# An antibody Fv at the redox motif of NrdH-redoxin

A tyrosine stood at the heart of this binding site, within the Cys-Pro-Tyr-Cys motif of NrdH-redoxin from Desulfosporosinus. Every structure and binding outcome described here was computed, not measured.

Target: MKHEVIMYTLPLCPYCARAKRFLSSKGILFTEKNILFPGHFKEMRKVTDQIGVPITVVGERILTRFSSAEYEEVFQSK

Starting Fv: VH: EVKLVESGGDLVKPGGSLKLSCAASGFTFSEYFMSWVRQTPDKRLEWVATIDDDGGTTYYPDSVKGRFTISRDNAKNTLYLQIDSLKSEDTAIYFCARDRDNDGLDYWGQGTSVTVSS VL: DIVMTQSPATLSVTPGDRVSLSCRASQTIYFLVHWYQQKSHESPRLLIKFASFRESGIPSRFSGSGSGSDFTLSINSVEPEDVGVYYCQNGYSSTITFGGGTKLEIK

The predicted pose of the binder on its target:
């Protein structure tokens, strides 16, 4: 039916703020994982070789930066 | 190939104004935050402005806030920097850079030179 | 603002030397430091991000280390083309700040 949405973030991250505003404006719930916690950073590294945040995981899709076009495609009708 | 080309640098008098441009190609410009960084004659690097992907949010250090205005035209793939009330300390080479936020400034232009002199 | 302090200001070396460039932040920035190289008459080039991750295309002789407030850029065996100025950058806050740079030159 639906996929859990996980977003890896940093504090004071403008791209992260932009991505969160997108999801919130669509009413999409997500789990935020701050990568300053080593466990969250290691978890993120298991799903991508990219290190810059935000990284958003939804189903099999891994979004490695905020792109409004890519987010619209993935989260359409959500 | 990502390419950033700055223009508009000039010799200007204190108190004057200048508008810099940065032409972007080789990537989807409207999907990226962009920044201006200047290099003063002593080779120090100083960030002066950032703009988000759609132009809705801008960021400045206190040293230039109120005098510098960053803007973008996504239809023309162009970044701008309006510099008002120019001071001698604004003398620098101005670079535009593609901003990956916490992932660094991954592409830089060649810069445009601004000299503020009486 | 987070102040980034680099040392030494100038480093004169012989090709083949192993060198280390220091960067200190005025507060913890965790692992969130980036390093740039600027050769004469060129724009800066991103080398290392998040303290230790080499940007694509950067030679393996460059490496980064450190966390908290003390960071190091290492060049395992300096080559003549490595001459230039190296800058560290605070990657922790939305206010971007750079160190004053370390000039690397060949004796």
């Amino acid at each position: 039916m639906k996929h859990e949405v996980i977003m890896y973030t940093l504090p004071l991250c403008p791209y992260c703020a932009r991505a969160k505003r997108f999801l919130s404006s669509k009413g999409i719930l997500f789990t935020e994982k701050n990568i300053l916690f080593p466990g969250h950073f290691k978890e993120m590294r298991k799903v991508t070789d990219q290190i810059g945040v935000p990284i958003t995981v939804v189903g099999e899709r891994i979004l490695t930066r905020f792109s409004s076009a890519e987010y619209e495609e993935v989260f359409q009708s959500k | 190939e990502v390419k950033l080309v700055e223009s508009g640098g000039d010799l200007v008098k204190p108190g004057g104004s200048l508008k810099l441009s940065c032409a972007a190609s080789g990537f989807t410009f409207s999907e990226y935050f962009m920044s201006w960084v200047r290099q003063t004659p002593d080779k120090r690097l100083e960030w002066v402005a950032t703009i988000d992907d759609d132009g809705g949010t801008t960021y400045y250090p206190d040293s230039v806030k109120g005098r510098f205005t960053i803007s973008r035209d996504n239809a023309k793939n162009t970044l701008y920097l309006q510099i008002d009330s120019l001071k001698s300390e604004d003398t620098a080479i101005y670079f535009c850079a593609r901003d990956r936020d916490n992932d660094g400034l991954d592409y830089w232009g060649q810069g445009t030179s601004v000299t503020v002199s009486s | 603002d987070i102040v980034m302090t680099q040392s030494p200001a100038t480093l004169s070396v012989t090709p083949g030397d192993r060198v280390s460039l220091s960067c200190r932040a005025s507060q913890t920035i965790y692992f969130l430091v980036h390093w740039y190289q600027q050769k004469s008459h060129e724009s800066p080039r991103l080398l290392i991000k998040f303290a230790s991750f080499r940007e694509s295309g950067i030679p393996s002789r460059f490496s980064g280390s450190g966390s908290g407030s003390d960071f190091t850029l290492s060049i395992n065996s300096v080559e003549p083309e490595d001459v230039g100025v190296y800058y560290c950058q605070n990657g922790y806050s939305s206010t971007i700040t750079f160190g004053g740079g370390t000039k690397l030159e060949i004796k």

Numbering runs sequentially along each chain. Antibody residues carry VH or VL, and all others belong to the target. Each mutant was compared with the working design, the best one up to that point.

## CDR-H2 and CDR-H3

VH D54L, in CDR-H2, had a negative predicted effect. The aspartate had formed a salt bridge with Arg18, on a target helix, whereas leucine only rested against it. VH Asp52 picked up a bridge to Arg18, but VH Asp99 lost its backbone hydrogen bond to Tyr15. Nonpolar contact was apparently a poor substitute for charge pairing.

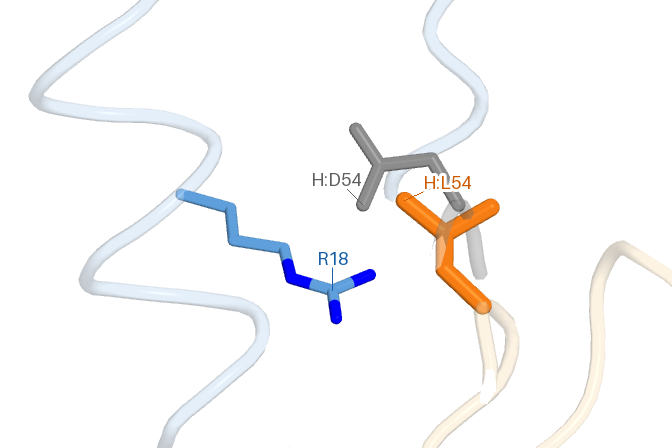
VH D54L beside Arg18, with the old side chain gray, the new one orange and target residues blue. In every panel, a dashed line is a polar contact in that particular model; the text counts only contacts that most of the models share.

Together, VH D53W, VH N102V, VL Y30V and VL F50W were expected to hurt. VL Trp50 reached further across a nonpolar patch, adding Leu10, Ile35, Phe41 and Val53, and the valines touched Leu10 and Leu36. However, the pose shifted, VH positions 53 and 54 lost their salt bridges to Arg18, and VH Arg98 and VH Arg100 came near the like-charged Arg65. The electrostatic cost may have outweighed the added packing.

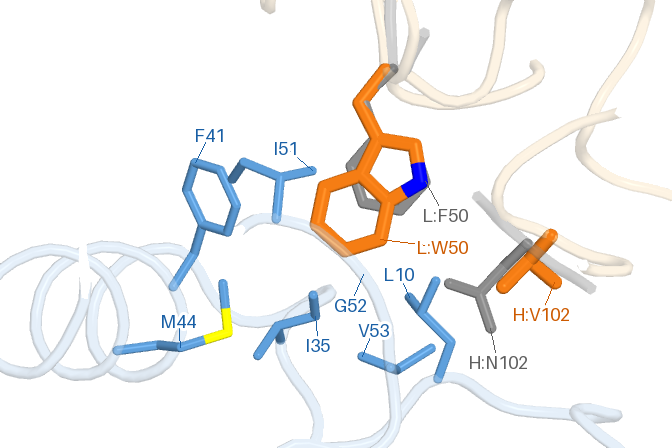
VL F50W and VH N102V with Leu10, Ile35, Phe41, Ile51, Gly52 and Val53.

The predicted effect of VH R100E, in CDR-H3, was positive, and it entered the working design. The arginine had only grazed Tyr15 and Gln50, and the glutamate grazed Tyr15 and Arg65. With no salt bridge formed, the benefit plausibly came from reversing a positive charge near an arginine-rich surface.

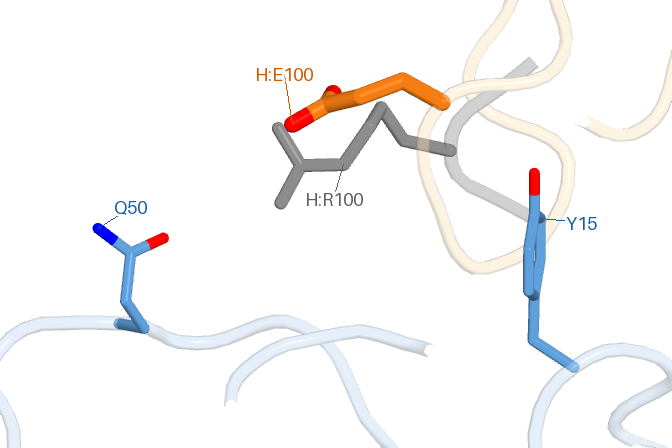
VH R100E near Tyr15 and Gln50.

VH D52F was expected to hurt badly. It exchanged a salt bridge to Arg21 for ring contact with Pro14, while VH Glu31 lost hydrogen bonds to Ser68 and Ala69. The bulky ring seemed to unsettle the interface beyond its own position.

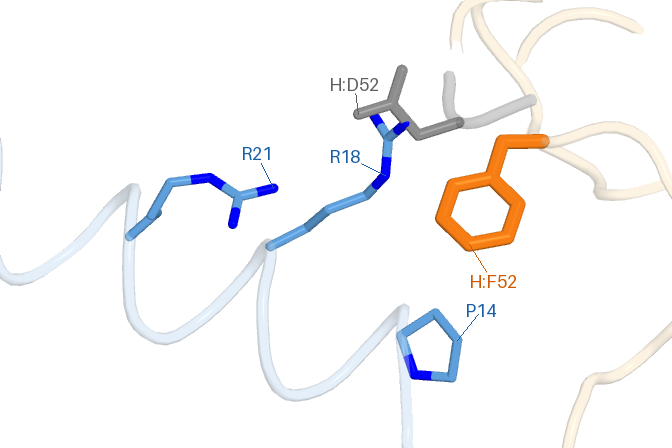
VH D52F with Pro14, Arg18 and Arg21.

## The aromatic contacts

For VL F53Y, in CDR-L2, the predicted effect was neutral, and the working design stayed unchanged. Either ring lay against Ile51, and the hydroxyl found no new partner.

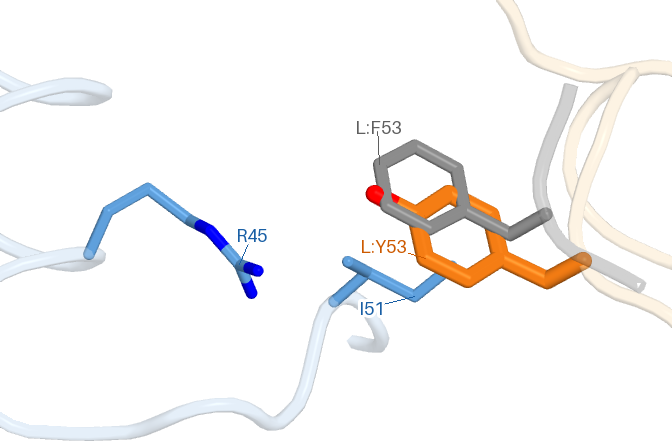
VL F53Y beside Arg45 and Ile51.

VH F33I, in CDR-H1, had a strongly negative predicted effect. Phenylalanine had spanned Pro14, Tyr15 and Arg18. Isoleucine kept the backbone hydrogen bond to Tyr15 and the contacts with Pro14 and Tyr15, but fell short of Arg18, and VH Glu31 lost bonds to Ser68 and Ala69. The site probably depended on the particular shape of the phenyl ring.

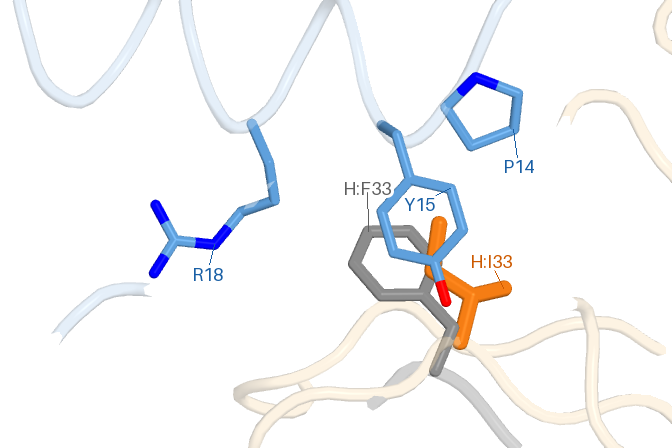
VH F33I with Pro14, Tyr15 and Arg18.

VL F50Y was expected neither to help nor to hurt, and was not kept. Tyrosine covered Ile51 and Gly52 just as phenylalanine had, suggesting that this CDR-L2 position had room for a hydroxyl but little use for one.

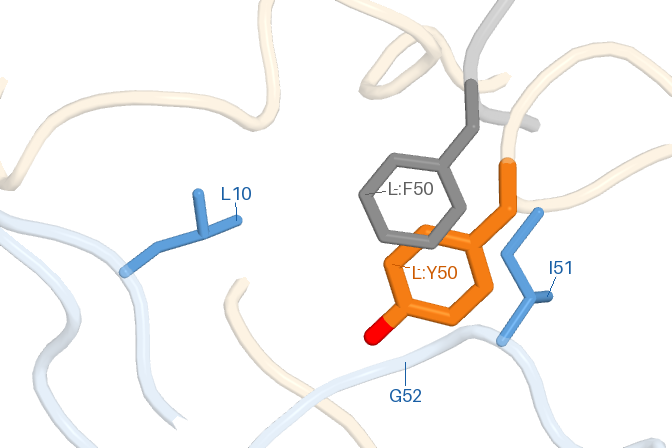
VL F50Y with Leu10, Ile51 and Gly52.

Combining VH Y32G, VH D53G, VH N102G and VL Y92W gave a strongly negative predicted effect. The glycines removed side chains that had engaged Arg65, Arg18 and the Gly52–Val53 loop, respectively, while tryptophan enlarged a ring lying against Pro11 and Leu36. The complex could not be modelled reliably, and no single substitution could be blamed.

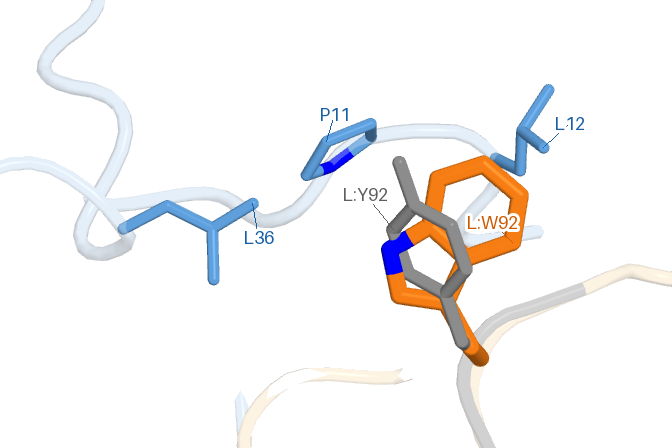
VL Y92W near Pro11, Leu12 and Leu36, with the mutant laid onto the earlier design's pose.

## The arginine helix and neighbouring loops

VH D53N was expected to hurt severely. The aspartate had lain against Arg18 and formed a salt bridge with it, while the asparagine mutant had no dependable binding pose. Because these side chains are nearly the same size, the negative charge was probably what mattered.

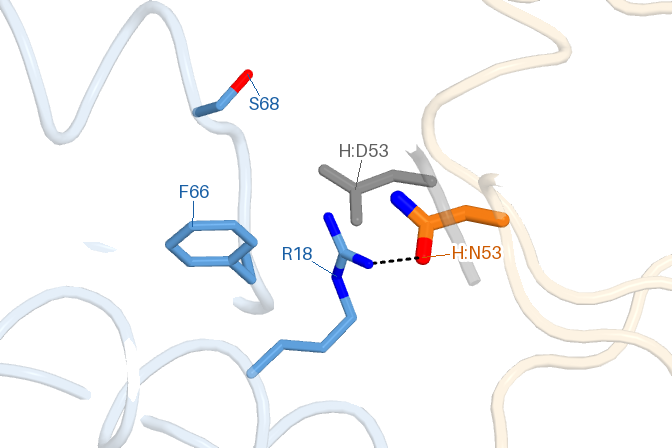
VH D53N with Arg18, Phe66 and Ser68.

With VL L32F, in CDR-L1, the predicted effect was negative. Both side chains touched Leu10, and VL Ser94 even gained a backbone hydrogen bond with Leu12 and contact with Pro14. The contacts did not explain the decline.

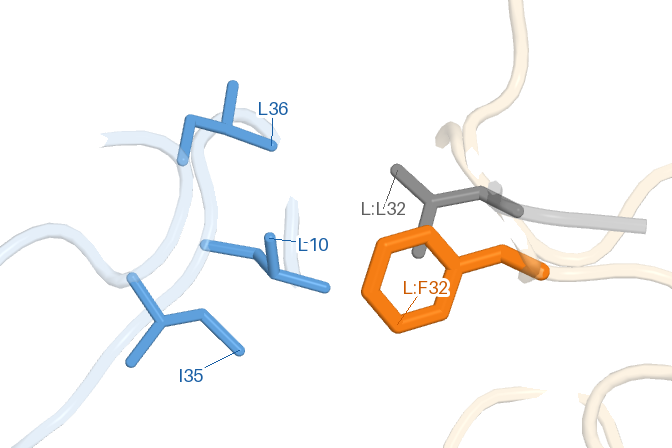
VL L32F with Leu10, Ile35 and Leu36.

VH G56D, VH D101N, VL F53Y and VL S94L were jointly expected to help, and all four joined the working design. VH Asp56 formed a salt bridge with Arg21, where glycine had made no lasting contact. VH Asn101 hydrogen-bonded to the backbone of Val53, whereas the aspartate had simply touched Gly52. In CDR-L3, VL Leu94 settled against Leu12 and Pro14, which serine had only brushed. VL Tyr53 stayed on Ile51 and had been neutral alone, so the gain probably arose among the other three.

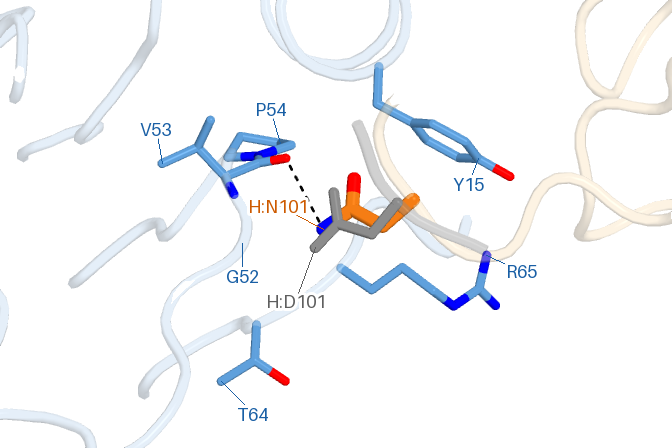
VH D101N with Tyr15, Gly52, Val53 and Arg65.

## Around Pro14 and the arginines

The predicted effect of VH F33L, VH E100K, VH N102P and VL Y53F together was strongly negative. VH Leu33 lost the contact with Arg18, and VH Lys100 restored a positive charge on the arginine-rich side. VH Pro102 touched Leu10, Cys13 and Val53 but could not donate the hydrogen bond that asparagine had made to the Val53 backbone. VL Phe53 added contacts with Phe41 and Arg45. Any of the VH substitutions could have contributed to the decline.

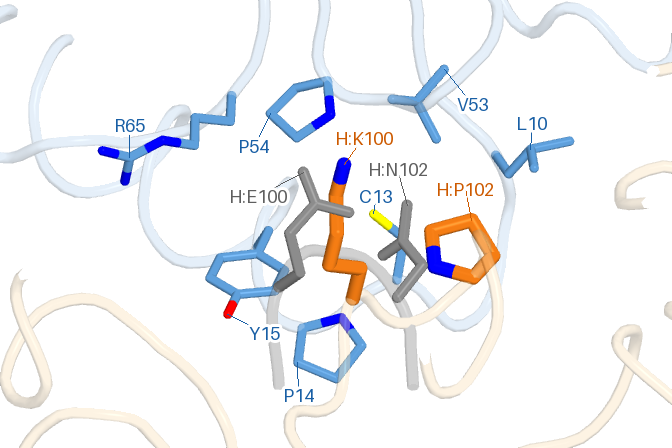
VH N102P and VH E100K with Leu10, Cys13, Tyr15, Val53 and Arg65.

On the updated working design, VH D52F was again expected to hurt badly. The Arg21 salt bridge gave way to contact with Pro14, and VH Glu31 lost bonds to Ser67 and Ser68. Having VH Asp56 nearby evidently did not make VH Asp52 dispensable.

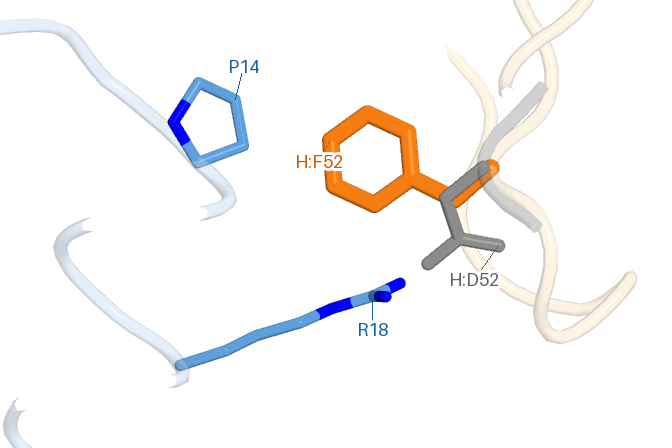
VH D52F near Pro14 and Arg18, with the old binder laid onto the new pose.

Retesting VH D54L gave a strongly negative predicted effect. By now the aspartate bridged both Arg18 and Arg21, while leucine merely touched Arg18. That wider role may explain why the penalty was larger than before.

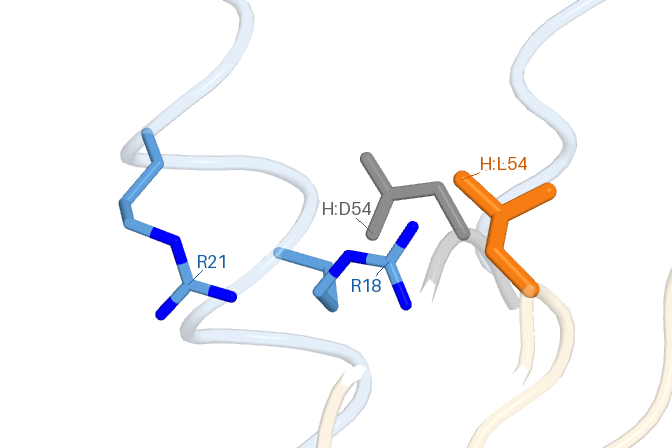
VH D54L with Arg18 and Arg21.

A mutant carrying VH Y59T, VH N101H, VL Y30F and VL L94F was expected to hurt greatly. VH Thr59 gave up the tyrosine's contact with Pro14, and VH positions 101 and 102 both lost their hydrogen bonds to the Val53 backbone. The VL phenylalanines preserved the existing contacts with Leu36, Leu12 and Pro14, making the VH substitutions the likelier causes.

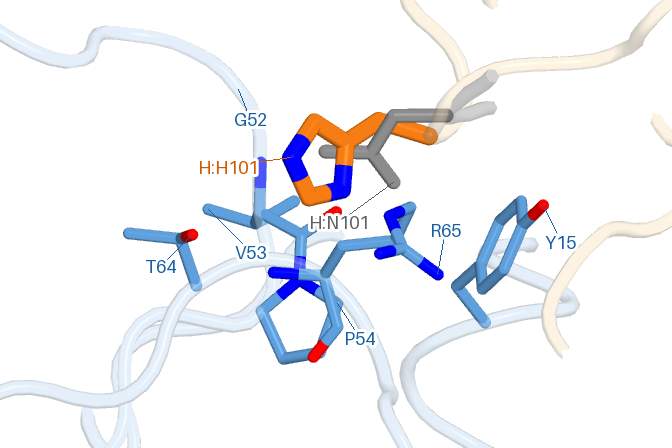
VH N101H with Tyr15, Gly52, Val53 and Arg65.

## Contacts with Tyr15

VH D99T, in CDR-H3, had a positive predicted effect and was carried forward. Threonine kept the backbone hydrogen bond to Tyr15, though not the aspartate's packing against it. Meanwhile, VH Glu100 formed a salt bridge with Arg65, and VH Asn101 closed against Val53. The benefit seemed indirect, perhaps from a better-seated loop.

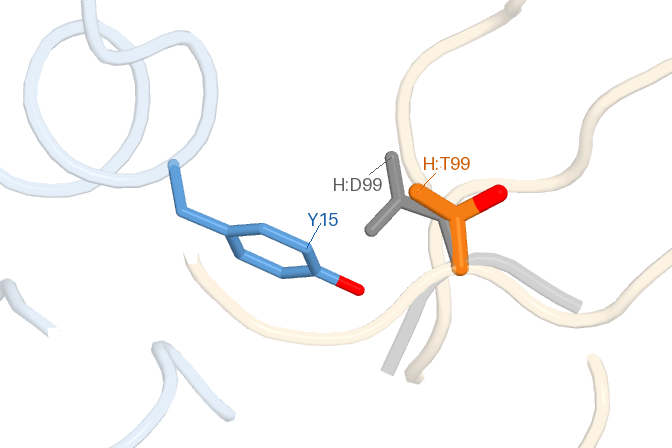
VH D99T beside Tyr15.

In this background, VH F33I was still expected to hurt badly. Isoleucine again missed Arg18, and VH Glu100 lost its packing against Arg65.

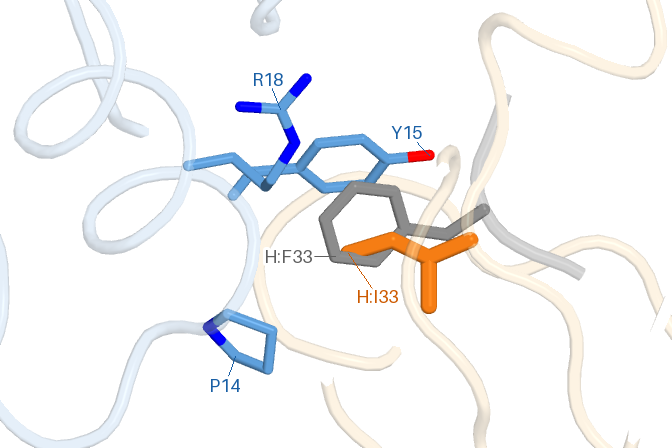
VH F33I with Pro14, Tyr15 and Arg18.

For VH F33Y, the predicted effect was strongly negative. Tyrosine retained the phenylalanine's contacts and added a hydrogen bond to the Pro14 backbone, so the contacts did not account for the result. A hydroxyl may be costly to bury here, and aromatic character alone was evidently not enough.

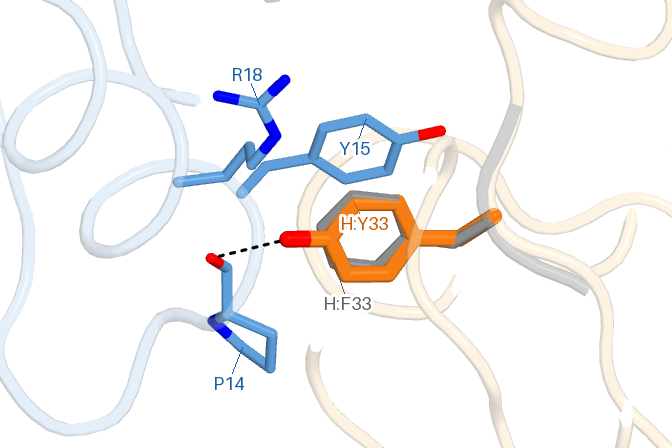
VH F33Y with Pro14, Tyr15 and Arg18.

## What the target wants from a binder

The best design carried VH G56D, VH D99T, VH R100E, VH D101N, VL F53Y and VL S94L. Its interface was modelled with confidence, and its predicted binding was far better than that of the starting Fv.

Final design: VH: EVKLVESGGDLVKPGGSLKLSCAASGFTFSEYFMSWVRQTPDKRLEWVATIDDDGDTTYYPDSVKGRFTISRDNAKNTLYLQIDSLKSEDTAIYFCARTENNDGLDYWGQGTSVTVSS VL: DIVMTQSPATLSVTPGDRVSLSCRASQTIYFLVHWYQQKSHESPRLLIKFASYRESGIPSRFSGSGSGSDFTLSINSVEPEDVGVYYCQNGYSLTITFGGGTKLEIK

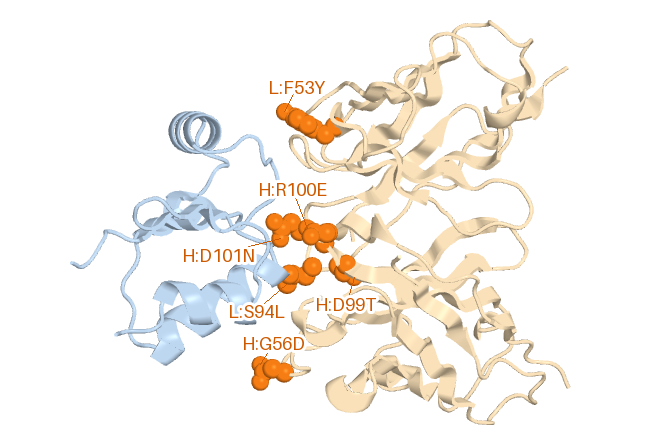
The final complex, with the target pale blue, the binder pale orange and side chains that differ from the start as orange spheres.

The predictions favored phenylalanine at VH position 33, across Pro14, Tyr15 and Arg18, and negative charge facing the arginines. Aspartates at VH positions 52, 53 and 54 served Arg18 and Arg21, joined by VH Asp56, while VH Glu100 paired with Arg65. Acid was not needed everywhere, since threonine was preferred at VH position 99.

The favored design also held the target through hydrogen bonds, from VH Asn101 and VH Asn102 to the Val53 backbone and from VH Glu31 to the stretch from Ser67 to Ala69. Nonpolar contacts completed the interface: VL Leu32 on Leu10, VL Leu94 on Leu12 and Pro14, and either phenylalanine or tyrosine at VL positions 50 and 53 against Ile51.

The predictions argued against neutralizing the CDR-H2 aspartates, placing positive charge at VH position 100, enlarging VL Leu32, or replacing VH Phe33, even with tyrosine.